# Reading binder substitutions against a NifU family protein

The target is a bacterial SUF system NifU family Fe-S cluster assembly protein: MDDLSDLYQEIILAHNKRPRNSEPLDPCTCSAEGSNPLCGDQLTVYVRKSEDTLDEVACETDGCAISRASGSIMTTMVSGKKTSEVETLIEETKTLLTGDEEPEVDLVEHGDMAALVGVRKFPARIKCATLAWHALEAALKGENEASTE

The starting design is a 94-residue helical minibinder: GMPERLVRYYFRAGDKQAEKYKKKNGGKHEKKIDKLLKDFEKKVEDIYDDYKKDMKKAKENGDSEDVKEDIQEKMSEDLWKAAKDFIKDLKKLQ

Computed backbone of the complex, before any changes:
């Protein structure tokens, strides 16, 4: 499936070259830093929240292409969503990337996160792909930091 | 490039979903499923045509790379939404 593999690589490249929502939010309601010591990734997730809705989510990254792409994709999936939907999406995405069984994925069901599921073959890259989602979770819980250790 | 690969992906995904739901329904609703598929395929074509038109205009106007990347991203988002709507309509036939 060279065509599908090429498509996934192009999706990752696009998000890495121009990350969505990549600048800090000011003002923001909550934020959290994330770090992955194995690859040196660092990022910060910013959330502007009203009532039960994430009005805007941003992720500023300094790290590898996978963490940058994951942060970009995450912001596009969660911005404008209800907090409860986002909490569900966090858990679903963590399971998608880290679960014991390899999931069946496609762009229809999982959006651009489908392009990142191949990281499951490389344990260190799993942490790159999940870091933004852990930081988002930390921010929503009122915590200032998340780590993939 | 990526726009054409994405369009091909969604055409194949539409075919796969239509076949899946025909099997789930034991052959019932075949005409309705075929119509939903044709409507979805028309939406994919329209989204791609809008992309090409918008990109041509952006290039002619000398618009920034950010504007061109916004156009591509909009196409990707529109395709994904169209596919989710198609699946939702298929589920209503069960």
């Amino acid at each position: 499936m060279d065509d599908l593999s090429d498509l996934y690589q192009e999706i990752i490249l696009a998000h890495n070259k121009r990350p969505r929502n990549s600048e800090p939010l000011d003002p923001c309601t909550c934020s959290a830093e994330g770090s992955n010591p194995l690859c040196g990734d660092q990022l910060t997730v910013y959330v502007r929240k009203s009532e039960d809705t994430l009005d805007e989510v941003a992720c500023e990254t300094d790290g590898c292409a996978i963490s940058r792409a994951s942060g970009s994709i995450m912001t596009t999936m969660v911005s404008g969503k209800k907090t409860s939907e986002v909490e569900t999406l966090i858990e679903e995405t963590k399971t998608l990337l880290t679960g014991d069984e390899e999931p069946e994925v496609d762009l229809v069901e999982h959006g651009d996160m489908a392009a990142l599921v191949g990281v499951r073959k490389f344990p260190a890259r799993i942490k790159c792909a999940t870091l933004a989602w852990h930081a988002l979770e930390a921010a929503l819980k009122g915590e200032n930091e998340a780590s993939t250790e | 490039g990526m726009p054409e690969r994405l369009v091909r992906y969604y055409f194949r995904a539409g075919d796969k979903q239509a076949e899946k739901y025909k099997k789930k329904n034991g052959g019932k609703h075949e005409k309705k499923i075929d119509k939903l598929l044709k409507d979805f395929e028309k939406k994919v074509e329209d989204i791609y045509d809008d992309y090409k038109k918008d990109m041509k205009k952006a290039k002619e106007n000398g618009d920034s790379e950010d504007v061109k990347e916004d156009i591509q991203e909009k196409m990707s988002e529109d395709l994904w939404k169209a596919a989710k709507d198609f699946i939702k309509d298929l589920k209503k036939l069960q």

The site combines the target's hydrophobic L4, L7, I11, L107 and V108 with its acidic D3, D6 and E10 and its basic R18 and R20. At the start, binder helix 1 lies along the acidic residues and L7, while helix 3 reaches both arginines and V108.

All structures and effects described here come from computational prediction of the interface, not from measurement. Every substitution is in the binder, and each mutant is built on and compared with the best design so far.

## Mutant 1

What happens when R8L, W80F and I87N are made together?

Result: The mutant comes out far behind in the prediction and is dropped. In the starting binder, R8 forms a salt bridge with target D3, W80 hydrogen-bonds to the backbone of target L107 and V108, and I87 grazes V108. Leucine cannot make that salt bridge, nor phenylalanine those hydrogen bonds. The mutant cannot be placed reliably on the target, however, so the cause remains uncertain.

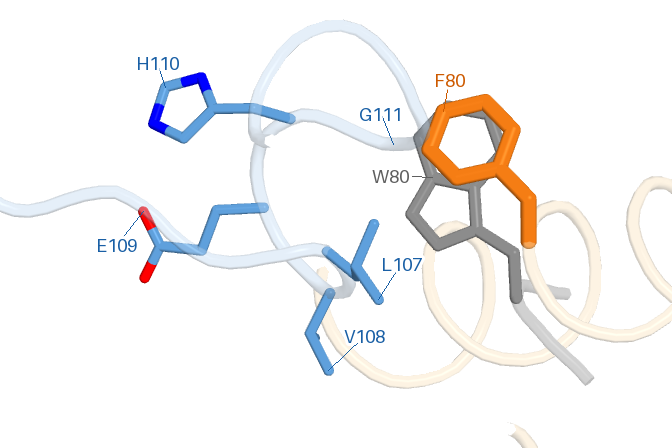
W80F near target L107, V108 and G111, with the old side chain gray, the new one orange and target residues blue. Dashes in these pictures mark polar contacts in a single prediction; the discussion ignores those that don't recur across predictions.

## Mutant 2

How does the binder fare with L6H, R12Q and D70K?

Result: This combination is computed to be unfavorable, so the starting design stays. Binder L6 rests against target L7, while R12 and D70 pair with target D3 and R18. The substitutions make a hydrophobic contact more polar, remove one charge and reverse another. Any of these could hurt, and the mutant's position is too uncertain to reveal new contacts.

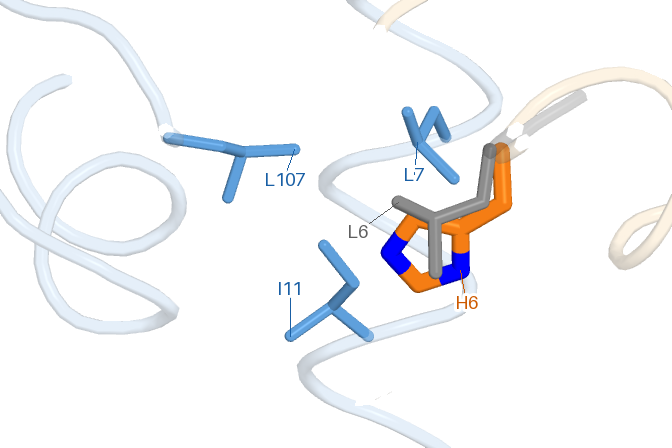
L6H near target L7, I11 and L107.

## Mutant 3

What is the effect of M2F, W80R and K84E?

Result: The trio comes out far ahead in the prediction, and all three are carried forward. Binder F2 adds target L7 to the contacts methionine made with E10 and I11. R80 leaves tryptophan's site by target V108 and hydrogen-bonds to the backbone of T76, though near the like-charged K81. Binder E84 forms a salt bridge with that lysine, whereas K84 only brushed V108. The whole binder also shifts, so no single substitution can take the credit.

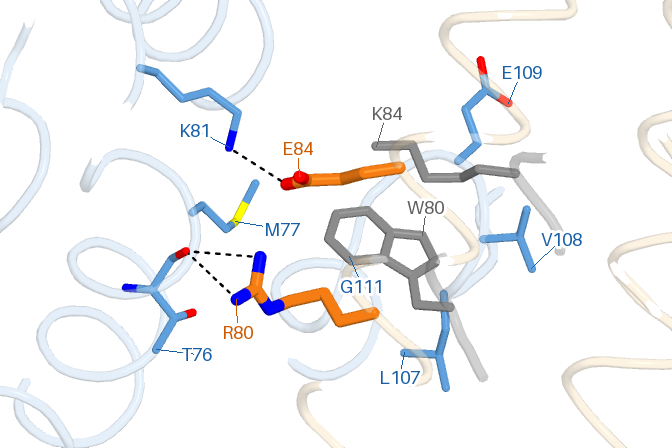
W80R and K84E with target T76, K81 and V108.

## Mutant 4

What does E84R do on its own?

Result: It is computed to be unfavorable, and E84 stays. The salt bridge from helix 3 to target K81 gives way to two positive charges close together. Because nothing else is substituted, this is good evidence that an acid suits the position better than a base.

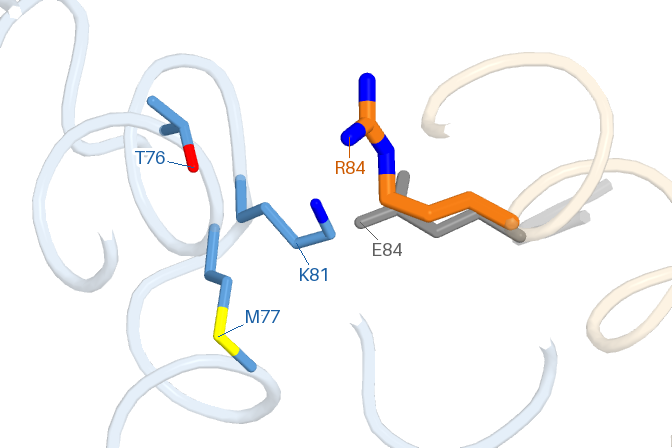
E84R beside target T76, M77 and K81.

## Mutant 5

How does the combination of K16L, E69K and E77K compare?

Result: It falls far behind in the prediction and is set aside. Binder K69 still touches target R18 but loses glutamate's salt bridges to K17 and R18, and binder K77 loses the bridge to R20. Position 16 has no lasting contact either way. Placing lysines opposite a basic patch is the likely problem.

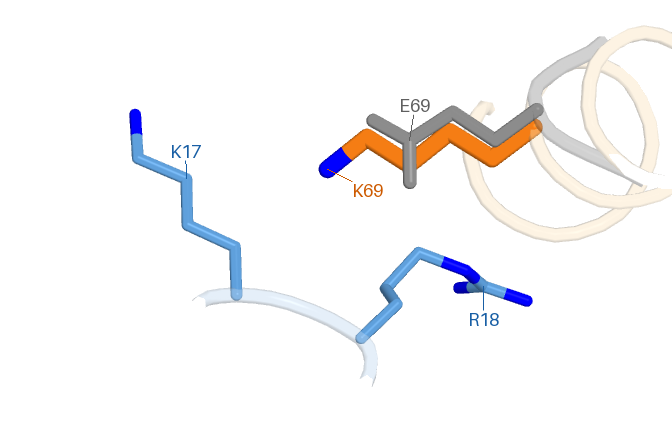
E69K beside target K17 and R18.

## Mutant 6

What follows from R5V, D66E and I87Q?

Result: The set is computed to be strongly unfavorable and is not kept. Binder R5 loses its salt bridge with target E10, and valine only skims L7. Binder E66 keeps aspartate's charge but not its bridge to target R18. Q87 retains isoleucine's contact with target E109 while losing V108. Both ion pairing and hydrophobic contact suffer, and their shares cannot be separated.

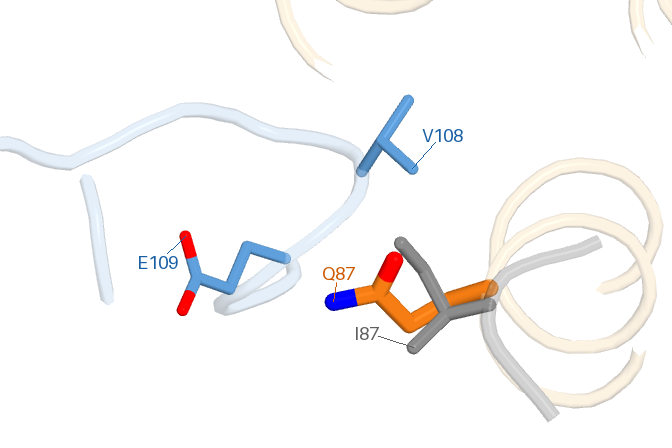
I87Q near target V108 and E109.

## Mutant 7

Where do L6F, K16Y and I87G leave the design?

Result: They leave it far behind in the prediction, and none is retained. Binder F6 reaches target I11 as well as L7, and Y16 gains a hydrogen bond to target E104. However, binder F2 loses L7 and I11, suggesting that the two phenylalanines compete for one surface. Glycine at 87 gives up most of isoleucine's contact with target V108 and E109, and may also destabilize helix 3.

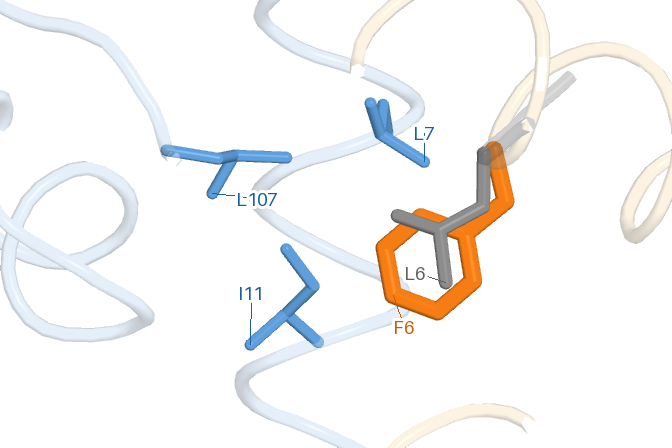
L6F near target L7, I11 and L107.

## Mutant 8

What happens when E77D shortens an acidic side chain in helix 3?

Result: The mutant comes out ahead in the prediction and becomes the best design so far. Aspartate keeps the salt bridge to target R20, while binder D66 loses its bridge to target R18. The shorter acid may fit the spacing better, but the contacts do not explain the gain.

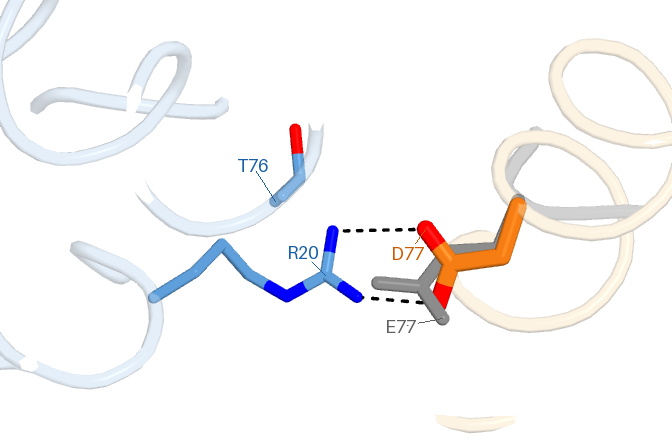
E77D near target R20 and T76.

## Mutant 9

How do A13S, E69L and I87M perform together?

Result: They are computed to be favorable, and all are adopted. Binder S13 stays against target V108 but loses alanine's contact with D106. L69 gives up the salt bridges to target K17 and R18 yet still lies along R18, whose aliphatic stem can accommodate leucine. M87, like isoleucine, covers target V108 and E109. Binder Y9 also moves its backbone-directed hydrogen bond from target L107 to L4. Which change helps most is unresolved.

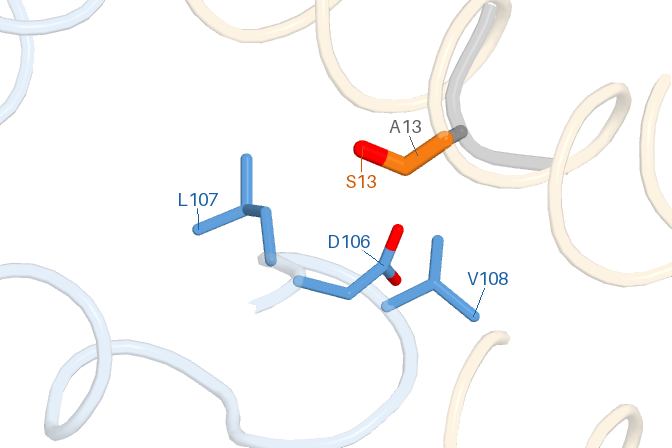
A13S beside target D106, L107 and V108.

## Mutant 10

What is the effect of H29A, in a binder loop?

Result: It comes out behind in the prediction, so histidine stays. Neither side chain touches the target consistently, yet binder Q17 and F40 both lose contact with target V108. The loop may help position helices 1 and 2.

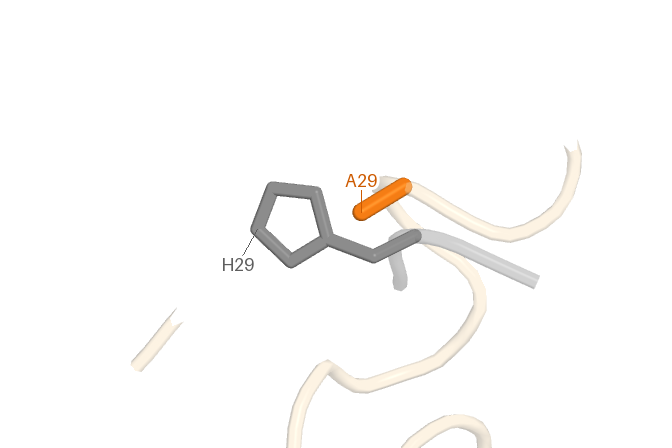
H29A, with no target residue close enough to draw.

## Mutant 11

How does K24L, in helix 1, compare?

Result: The substitution is computed to be unfavorable and is discarded. Neither lysine nor leucine engages the target here, and binder K16 actually gains a salt bridge with target E104. The contacts leave this outcome unexplained.

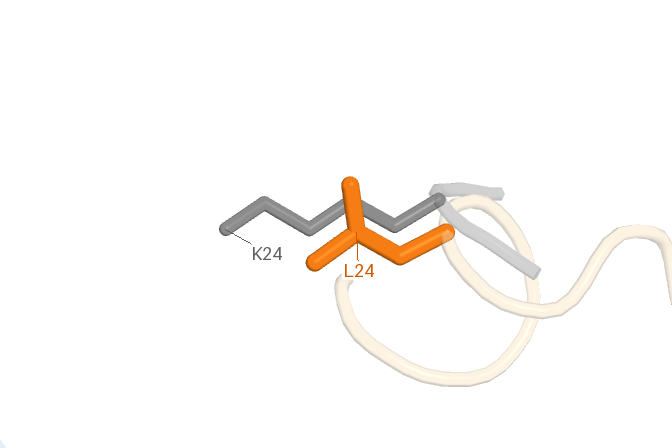
K24L, with no target residue close enough to draw.

## Mutant 12

What happens when G14I adds a side chain to helix 1?

Result: The mutant lands far behind in the prediction, and glycine stays. Isoleucine presses against target V108, which glycine only grazed. Meanwhile, binder Y10 loses target L107, and Y9 swings from target D3 and L4 back toward L107. The branched side chain probably acts as a wedge, disturbing the fit of the helix.

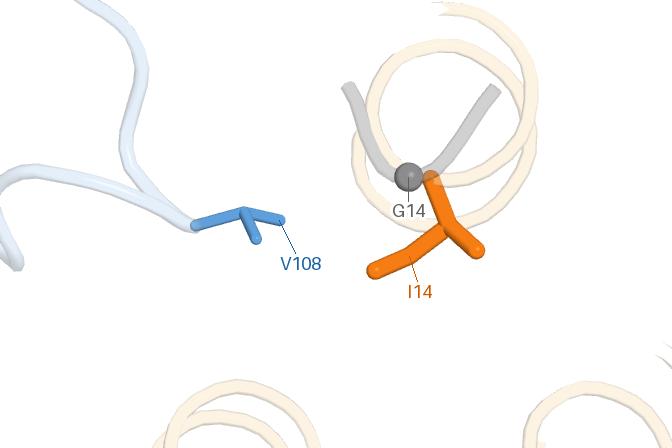
G14I beside target V108.

## Mutant 13

What do K23R, K43E and L90F do together?

Result: The group is computed to be unfavorable and is not carried forward. None of these positions holds a contact with the target before or after. Binder K16 gains a salt bridge to target E104 while Q17 loses V108, so any effect appears indirect.

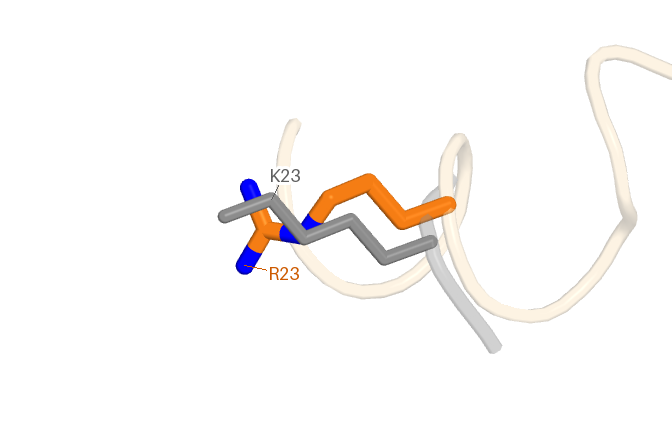
K23R, with no target residue close enough to draw.

## Mutant 14

What about K43E in combination with F11K and L37N?

Result: This mutant comes out ahead in the prediction and becomes the best design so far. The substituted residues make no persistent target contacts, old or new, but binder S13 gains a hydrogen bond to the backbone of target V108. A small adjustment of helices 1 and 2 could be responsible. K43E also appears in mutant 13, so its own effect is unknown.

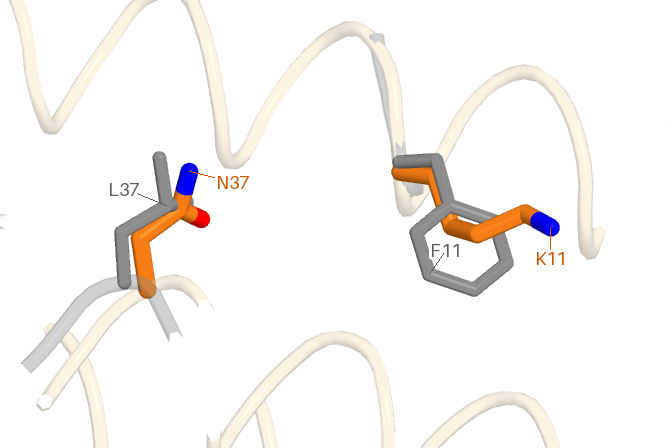
F11K and L37N, with no target residue close enough to draw.

## Mutant 15

How does the design respond to S13A, F40P and E73D?

Result: The combination is computed to be strongly unfavorable and is dropped. Alanine still touches target V108 but lacks serine's hydrogen bonds to D106 and the V108 backbone. Proline loses binder F40's contact with V108 and may distort helix 2. Binder D73 preserves the salt bridges to target R18 and R20, making the other two substitutions the likelier causes.

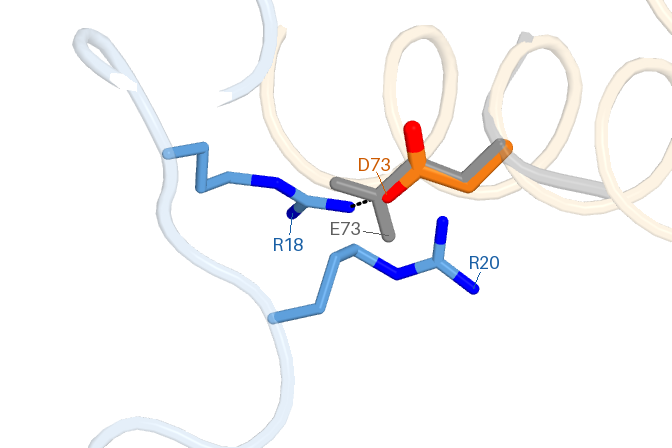
E73D beside target R18 and R20.

## What this target wants from a binder

The best design overall is mutant 14, which comes out far ahead of the start in the prediction. It carries M2F, F11K, A13S, L37N, K43E, E69L, E77D, W80R, K84E and I87M.

Final sequence: GFPERLVRYYKRSGDKQAEKYKKKNGGKHEKKIDKLNKDFEKEVEDIYDDYKKDMKKAKENGDSEDVKLDIQEKMSDDLRKAAEDFMKDLKKLQ

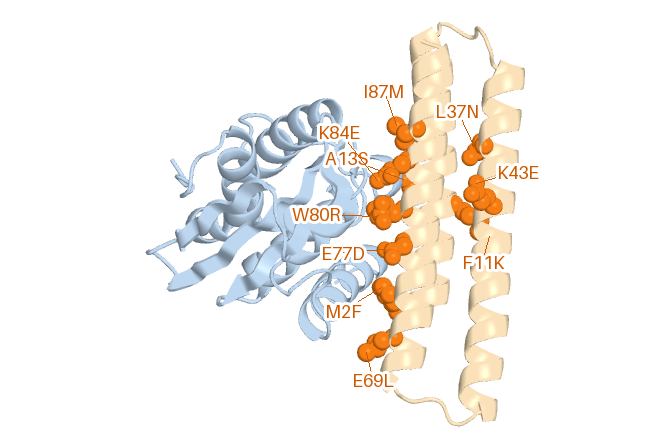
The final complex, with the target pale blue, the binder pale orange and side chains that differ from the start as orange spheres.

The predictions favor hydrophobic cover on two target patches. Binder F2, L6 and Y9 surround target L7, while binder Y10, F40, A83, F86 and M87 gather around target V108. Nearby, binder S13 and Q17 supply hydrogen bonds to target D106, V108 and E109.

Around these patches, the predictions favor complementary charge. Binder R5, R8 and K20 meet target E10, D3 and E109. Acids at binder 65, 66, 70, 73, 77 and 84 face target K17, R18, R20 and K81, with aspartate preferred over glutamate at 77. Not every neighbor must be acidic, since binder L69 lies along target R18 and binder R80 bonds to the backbone of target T76.

Single substitutions argue against a positive charge at binder 84, bulk at 14, alanine at 29 and leucine at 24, although the last two lie off the interface. Combined substitutions suggest, less firmly, avoiding lysines opposite the target's arginines, a second aromatic ring at 6, proline at 40, and polar residues or glycine at 87.